Designing a minibinder for a bacterial winged helix-turn-helix protein

The target is a bacterial winged helix-turn-helix domain-containing protein.

Target sequence: MLTHIGITAGEIWQYLDQKESATLDELVRNIKKPRELVLMSLGWLSREGHVSVGDEHSNYVARLSSSSHA

Starting binder sequence: MSNEERMLKIIDSAIEFLRNNPEFVRETGALGYMEKMKEYLRNKEFDELRNLAYEFAENLEEKDGAAAIKNRGKFDIIYGRILALLQ

The two are predicted to dock like this:
């Protein structure tokens, strides 16, 4: 499988498009990519304004920004 | 909206990005791949679509020209959304 920050970011985006939100642990489990890659991809998405990441109970929670919903 | 409709919108977004980035297209062949994938999607040829999508992903990873590298991240986000819908 090809592993890439951008590709993984797109996969996270589509997962969140189908869910209201996801914790980092949920993303790692469901995207089936290394945790480090998921974190880098979340950083990329957040930098681009596509995802917001909050902190809840020592776990990051990600959701699509309002403008990224269809 | 169905996954087919979502994928069609995302492919169209990719095509628009690619038309604005001719050097990236020249180095990667990405526009041809996206147009063929769109044809397969519209014809509901899903096995062919999936096979081509993974072939292109492998070919794209091998591209190392300046335009391919510079624009890789932005295109890859769009393309990752497509790959996620094909799973």
């Amino acid at each position: 499988m090809l592993t890439h920050i951008g590709i993984t970011a797109g996969e996270i985006w589509q997962y969140l498009d189908q869910k209201e939100s996801a914790t980092l642990d949920e993303l790692v489990r469901n995207i089936k990519k290394p945790r480090e890659l998921v974190l880098m991809s979340l950083g990329w998405l957040s930098r681009e304004g596509h995802v917001s990441v909050g902190d809840e109970h020592s776990n990051y929670v990600a959701r699509l920004s309002s403008s990224s919903h269809a | 909206m169905s996954n087919e409709e979502r994928m069609l919108k995302i492919i169209d977004s990719a095509i628009e990005f690619l038309r604005n980035n001719p050097e990236f297209v020249r180095e990667t062949g990405a526009l041809g791949y996206m147009e063929k994938m769109k044809e397969y999607l519209r014809n509901k040829e899903f096995d062919e679509l999936r096979n081509l999508a993974y072939e292109f992903a492998e070919n794209l990873e091998e591209k190392d020209g300046a335009a391919a590298i510079k624009n890789r991240g932005k295109f890859d986000i769009i393309y990752g959304r497509i790959l996620a819908l094909l799973q």

All structures and binding changes here are a computer model's predictions, not measurements.

1. The first variant swaps K to R at binder position 74, where the lysine forms a salt bridge with target E48. Is it predicted to bind less well than the starting design? No, just as well. The arginine keeps the positive charge but finds no steady partner, so the bridge may be dispensable. The starting design remains the running best.

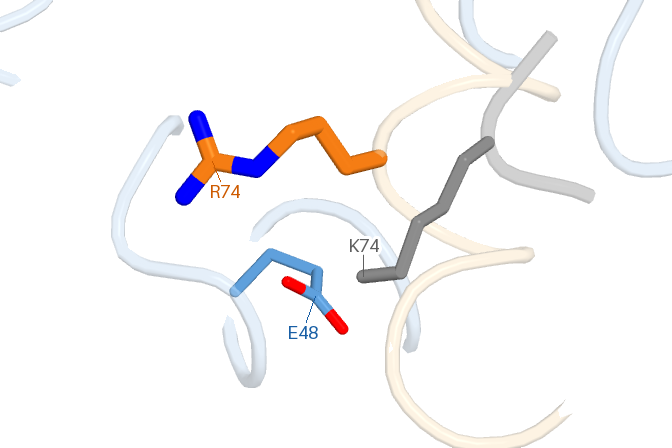
K to R at position 74 near target E48, with the old side chain gray, the new one orange and target residues blue. These views use one predicted model apiece and draw its polar contacts as dashes; the text goes by what most predictions agree on, which may be fewer bonds.

2. This variant pairs K to R at position 74, the partner of target E48, with K to S at position 70, which has no steady target contact. Is predicted binding more or less avid? Apparently neither. Both new residues lack lasting contacts, and the E48 bridge again seems to matter little. Neither swap is kept.

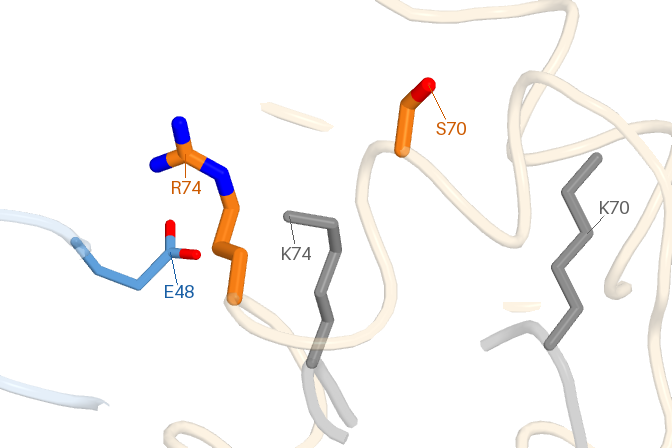
K to R at position 74 and K to S at position 70, with target E48.

3. Next come N to M at position 3, which grazes target Q18, and E to S at position 61, which has no steady partner. Is the variant predicted to bind more tightly? No, binding is essentially unchanged. The methionine holds no contact, and the serine rests against target T3, perhaps too small a gain to count. Both are dropped.

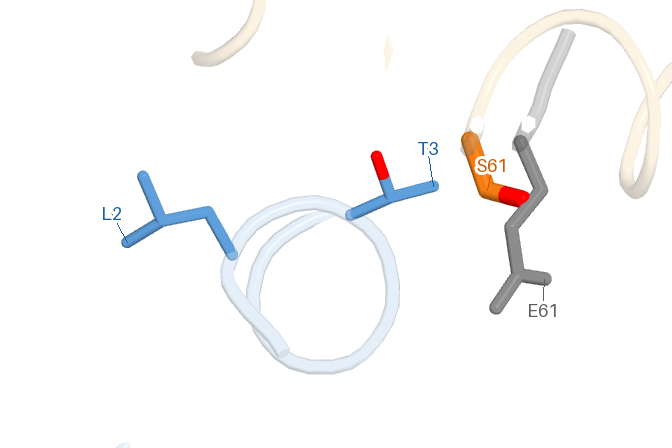
E to S at position 61, with target L2 and T3.

4. Binder R6 forms a salt bridge with target D17, and binder G80 lightly brushes target I7, G10 and E11. Do R to M at position 6 and G to L at position 80 help, hurt or do nothing? They hurt predicted binding badly and are discarded. The model cannot place this binder reliably. Leucine may crowd a spot where glycine lets the helices lie close, though the lost charge could also contribute.

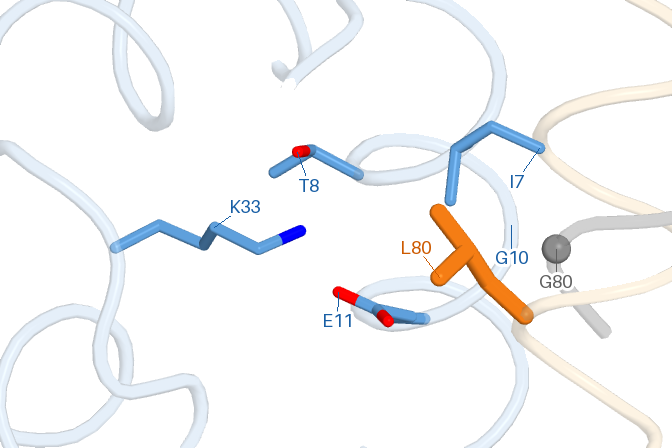
G to L at position 80, laid onto the earlier design's pose, with target I7, T8, G10, E11 and K33.

5. This variant swaps N to Y at position 71, which has no steady contact, and D to W at position 76, which lies against target G6 and I7. Is it a stronger binder in the model? Yes, much stronger, and it becomes the running best. The tryptophan covers target L2, T3, G6 and W44, while the tyrosine finds no partner. Binder Y54 and A57 settle against target I7, binder E61 hydrogen-bonds to target T3, and the E48 bridge goes. A broad aromatic ring plausibly suits this largely nonpolar patch better than a charge, but neither swap is tested alone.

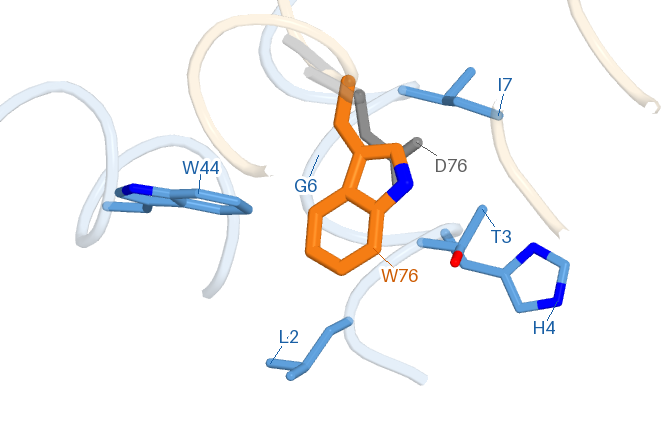
D to W at position 76, with target L2, T3, H4, G6, I7 and W44.

6. In the running best, neither I15 nor Y79 touches the target steadily. What do I to L at position 15 and Y to L at position 79 do to predicted binding? They improve it greatly, and both are carried forward. Neither leucine makes a steady contact, and target W44 merely changes partners from binder W76 to I77. The contacts do not explain the gain.

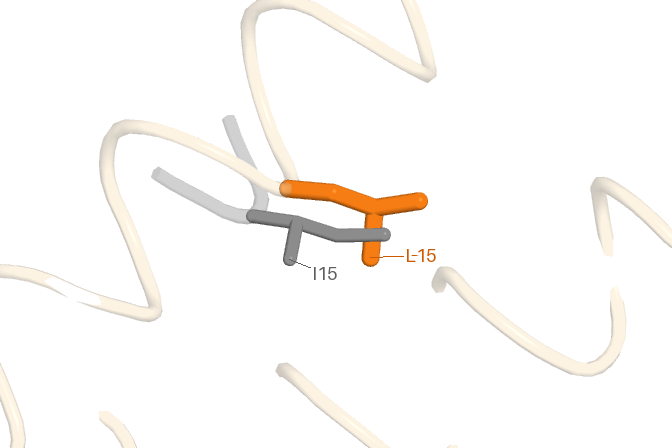
I to L at position 15, with no target residue close enough to draw.

7. Binder W76 covers target L2, T3 and G6. Binder R81 lies along target G10, W13 and Q14, hydrogen-bonding to Q14. With W to G at position 76 and R to L at position 81, is the variant predicted to bind less well? Yes, far less well, so the running best stands. No dependable binding arrangement emerges. Losing both a large ring and a hydrogen-bonding side chain probably removes too much, though their shares cannot be separated.

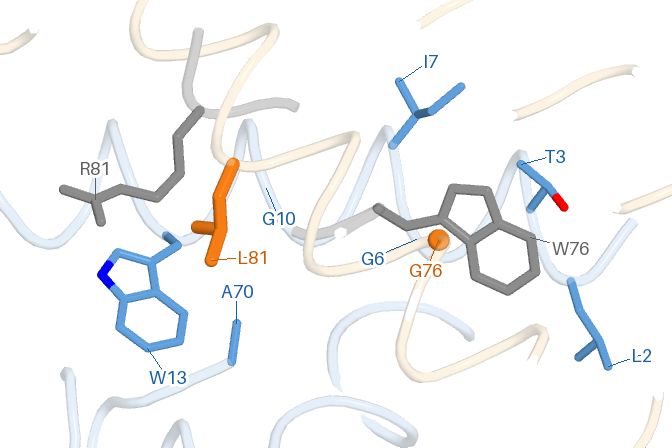
R to L at position 81 and W to G at position 76, with target L2, T3, G6, I7, G10, W13 and A70.

8. Here R to Q at position 81 alters the contact with target G10, W13 and Q14, and L to D at position 85 replaces a residue resting on Q14. Is modelled binding more or less avid? It looks unchanged, but the binder docks differently. The glutamine meets target G43 and R47, and the aspartate forms a salt bridge with R47. That charge pair may support the new arrangement, so the tie does not show that R81 is expendable at the original site. Neither swap is kept.

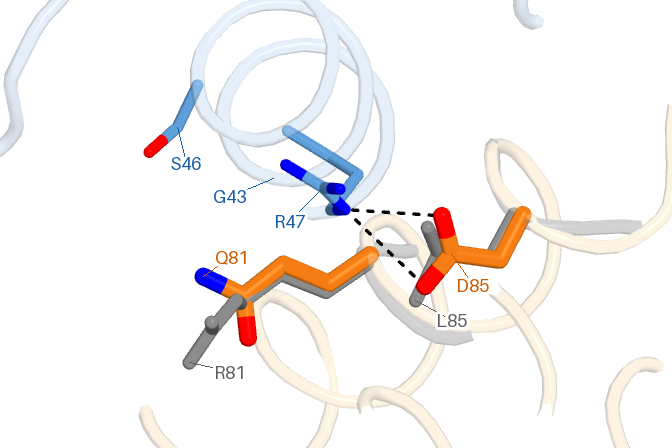
R to Q at position 81 and L to D at position 85, with the old binder laid onto the new pose and target G43, S46 and R47 drawn.

9. Binder E61 touches target L2 and hydrogen-bonds to T3, including its backbone, while binder A84 sits against target E11 and Q14. Do E to K at position 61 and A to S at position 84 tighten predicted binding? No, it is weaker, and both are dropped. The serine keeps alanine's contacts. The lysine touches T3 without hydrogen bonds, and binder Y54 and A57 leave target I7. Lysine cannot accept hydrogen bonds as glutamate does, a plausible cause, though the serine may share the blame.

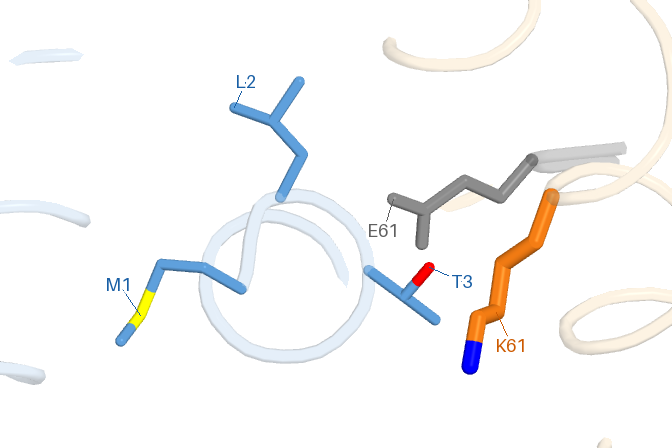
E to K at position 61, with target M1, L2 and T3.

10. Binder I77 nestles against target G10, W13, W44 and L45, and binder A84 against E11 and Q14. How do I to M at position 77 and A to N at position 84 rate? Neutral, by prediction, and neither is kept. The methionine also reaches target H50 and A70, the asparagine keeps alanine's partners, and binder L83 loses target I7. The gains and losses may cancel.

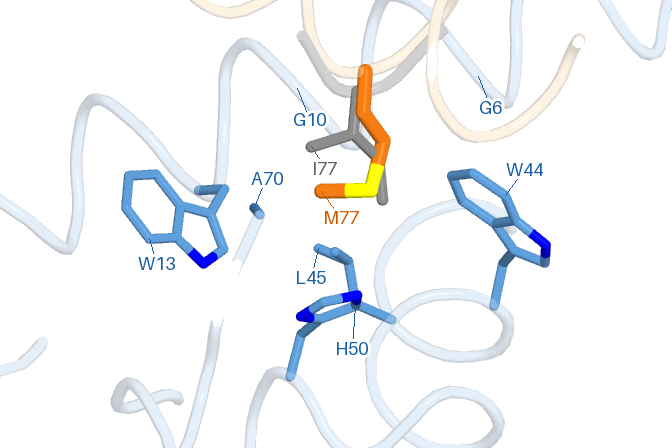
I to M at position 77, with target G6, G10, W13, W44, L45, H50 and A70.

11. This variant makes one swap, A to L at position 84, beside target E11 and Q14. Is it predicted to be a stronger binder? Yes, stronger, and it becomes the running best. The leucine keeps both contacts and adds target Y15. A larger nonpolar side chain probably helps by reaching that aromatic ring, which neither serine nor asparagine does.

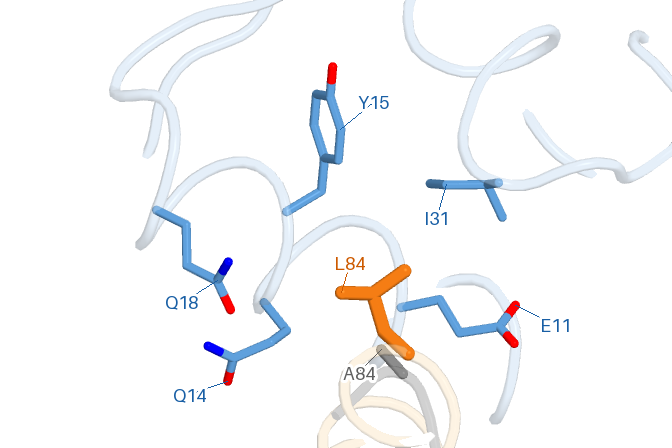
A to L at position 84, with target E11, Q14, Y15, Q18 and I31.

12. Binder R6 now only skims target Q14 and Q18. What does R to H at position 6 do to computed binding? It has no clear effect and is not kept. The histidine just brushes target Q14 and D17, suggesting that this position contributes little in the running best.

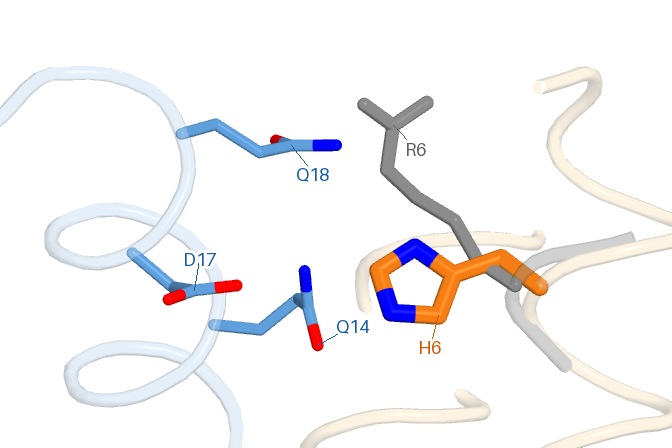
R to H at position 6, with target Q14, D17 and Q18.

13. The binder's terminal Q87 has glancing contacts with target E11, N30 and I31. With Q to H at position 87, is predicted binding poorer? No, it is about the same, and glutamine stays. The histidine likewise only grazes E11 and I31, as might be expected of a loose chain end.

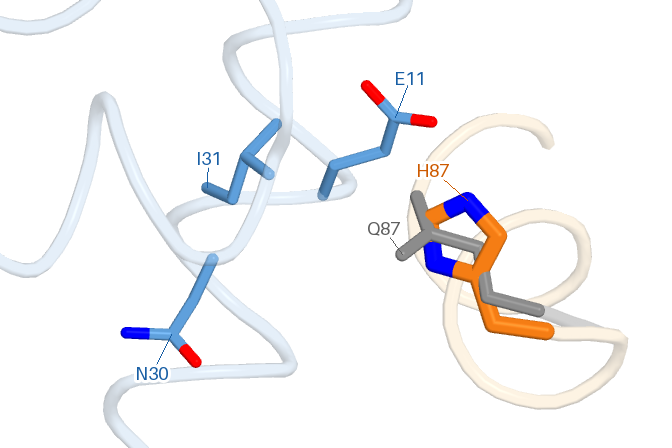
Q to H at position 87, with target E11, N30 and I31.

14. Binder R81 spans target G10, W13, Q14 and A70, hydrogen-bonding to Q14 and the A70 backbone. After R to V at position 81, is modelled binding more or less avid? Far less avid, it seems, and the swap is rejected. The valine ends up at target G43 and R47. Short and nonpolar, it probably cannot hold the original site, and this variant has no D85 to pair with R47.

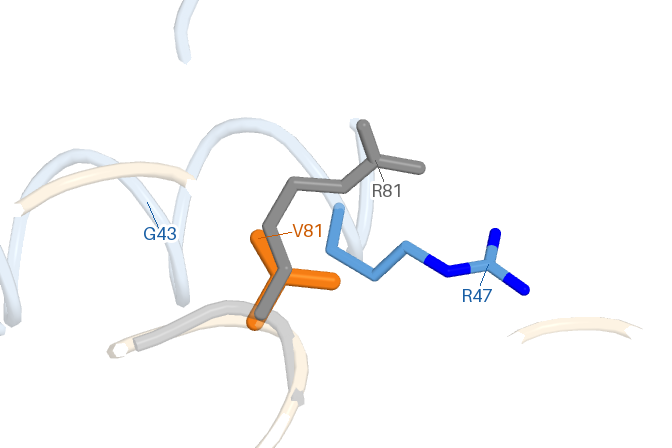
R to V at position 81, with the old binder laid onto the new pose and target G43 and R47 drawn.

15. Binder A57 sits against target I7, and its backbone hydrogen-bonds to target T3. Does A to Q at position 57 give tighter predicted binding? No, it is much weaker, so alanine stays. The glutamine touches T3 and I7, but the backbone bond disappears, along with binder E61's bonds to T3 and binder Y54's contact with I7. New contacts elsewhere, including a salt bridge from binder R6 to target D17, do not compensate. The longer side chain probably pushes this helix away.

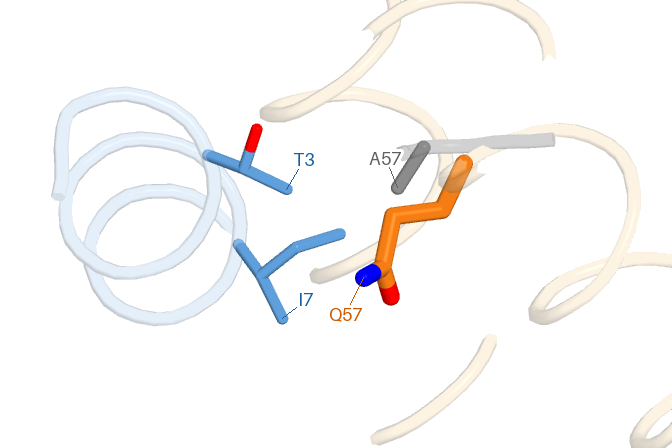
A to Q at position 57, with target T3 and I7.

16. This variant swaps R to N at position 81, the residue hydrogen-bonded to target Q14 and A70. Does that help, hurt or do nothing? It hurts predicted binding, and arginine stays. The asparagine touches Q14 and hydrogen-bonds to the backbone of target G10, but loses W13, A70 and both original bonds. Polarity without arginine's reach seems insufficient.

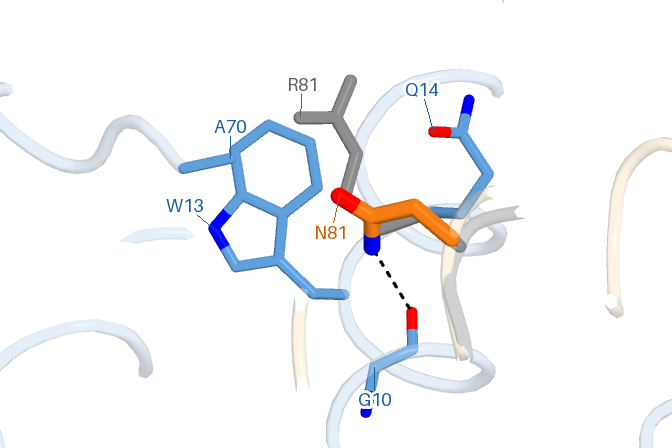
R to N at position 81, with target G10, W13, Q14 and A70.

The overall best is variant 11, with a confidently modelled interface and far better predicted binding than the start. It carries I to L at position 15, N to Y at 71, D to W at 76, Y to L at 79 and A to L at 84.

Final binder sequence: MSNEERMLKIIDSALEFLRNNPEFVRETGALGYMEKMKEYLRNKEFDELRNLAYEFAENLEEKDGAAAIKYRGKFWIILGRILLLLQ

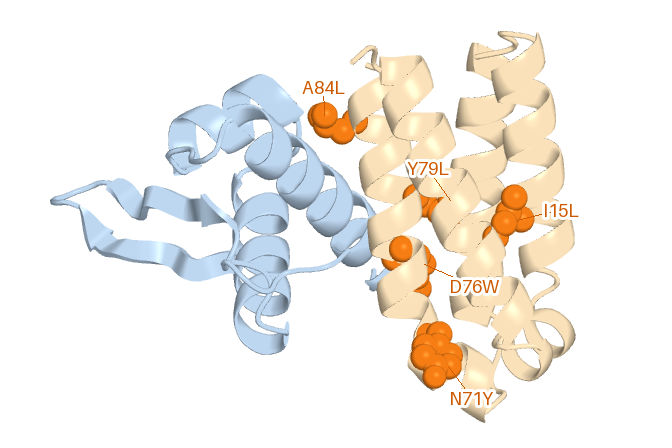
The final complex, with the target pale blue, the binder pale orange and side chains that differ from the start as orange spheres.

The predictions favor two binder helices lying against the target's N-terminal helix. On one, they favor a large aromatic residue at 76 over target L2, T3 and G6, a nonpolar residue at 77 against G10 and W44, and leucine at 84 reaching Y15. Position 81 does best as arginine, long enough to lie along target W13 and hydrogen-bond to Q14 and A70. Leucines at 83 and 85 rest on target I7 and Q14. On the other helix, the predictions favor a small residue at 57 and probably a hydrogen-bond acceptor at 61, both holding target T3, with binder Y54 against target I7.

They disfavor bulk at 57 and shorter side chains at 81. On the weaker evidence of paired swaps, they also disfavor bulk at 80, glycine at 76 and lysine at 61. Salt bridges to target E48 and D17 appear unnecessary, while the leucine pair at 15 and 79 is worth keeping even without steady target contacts.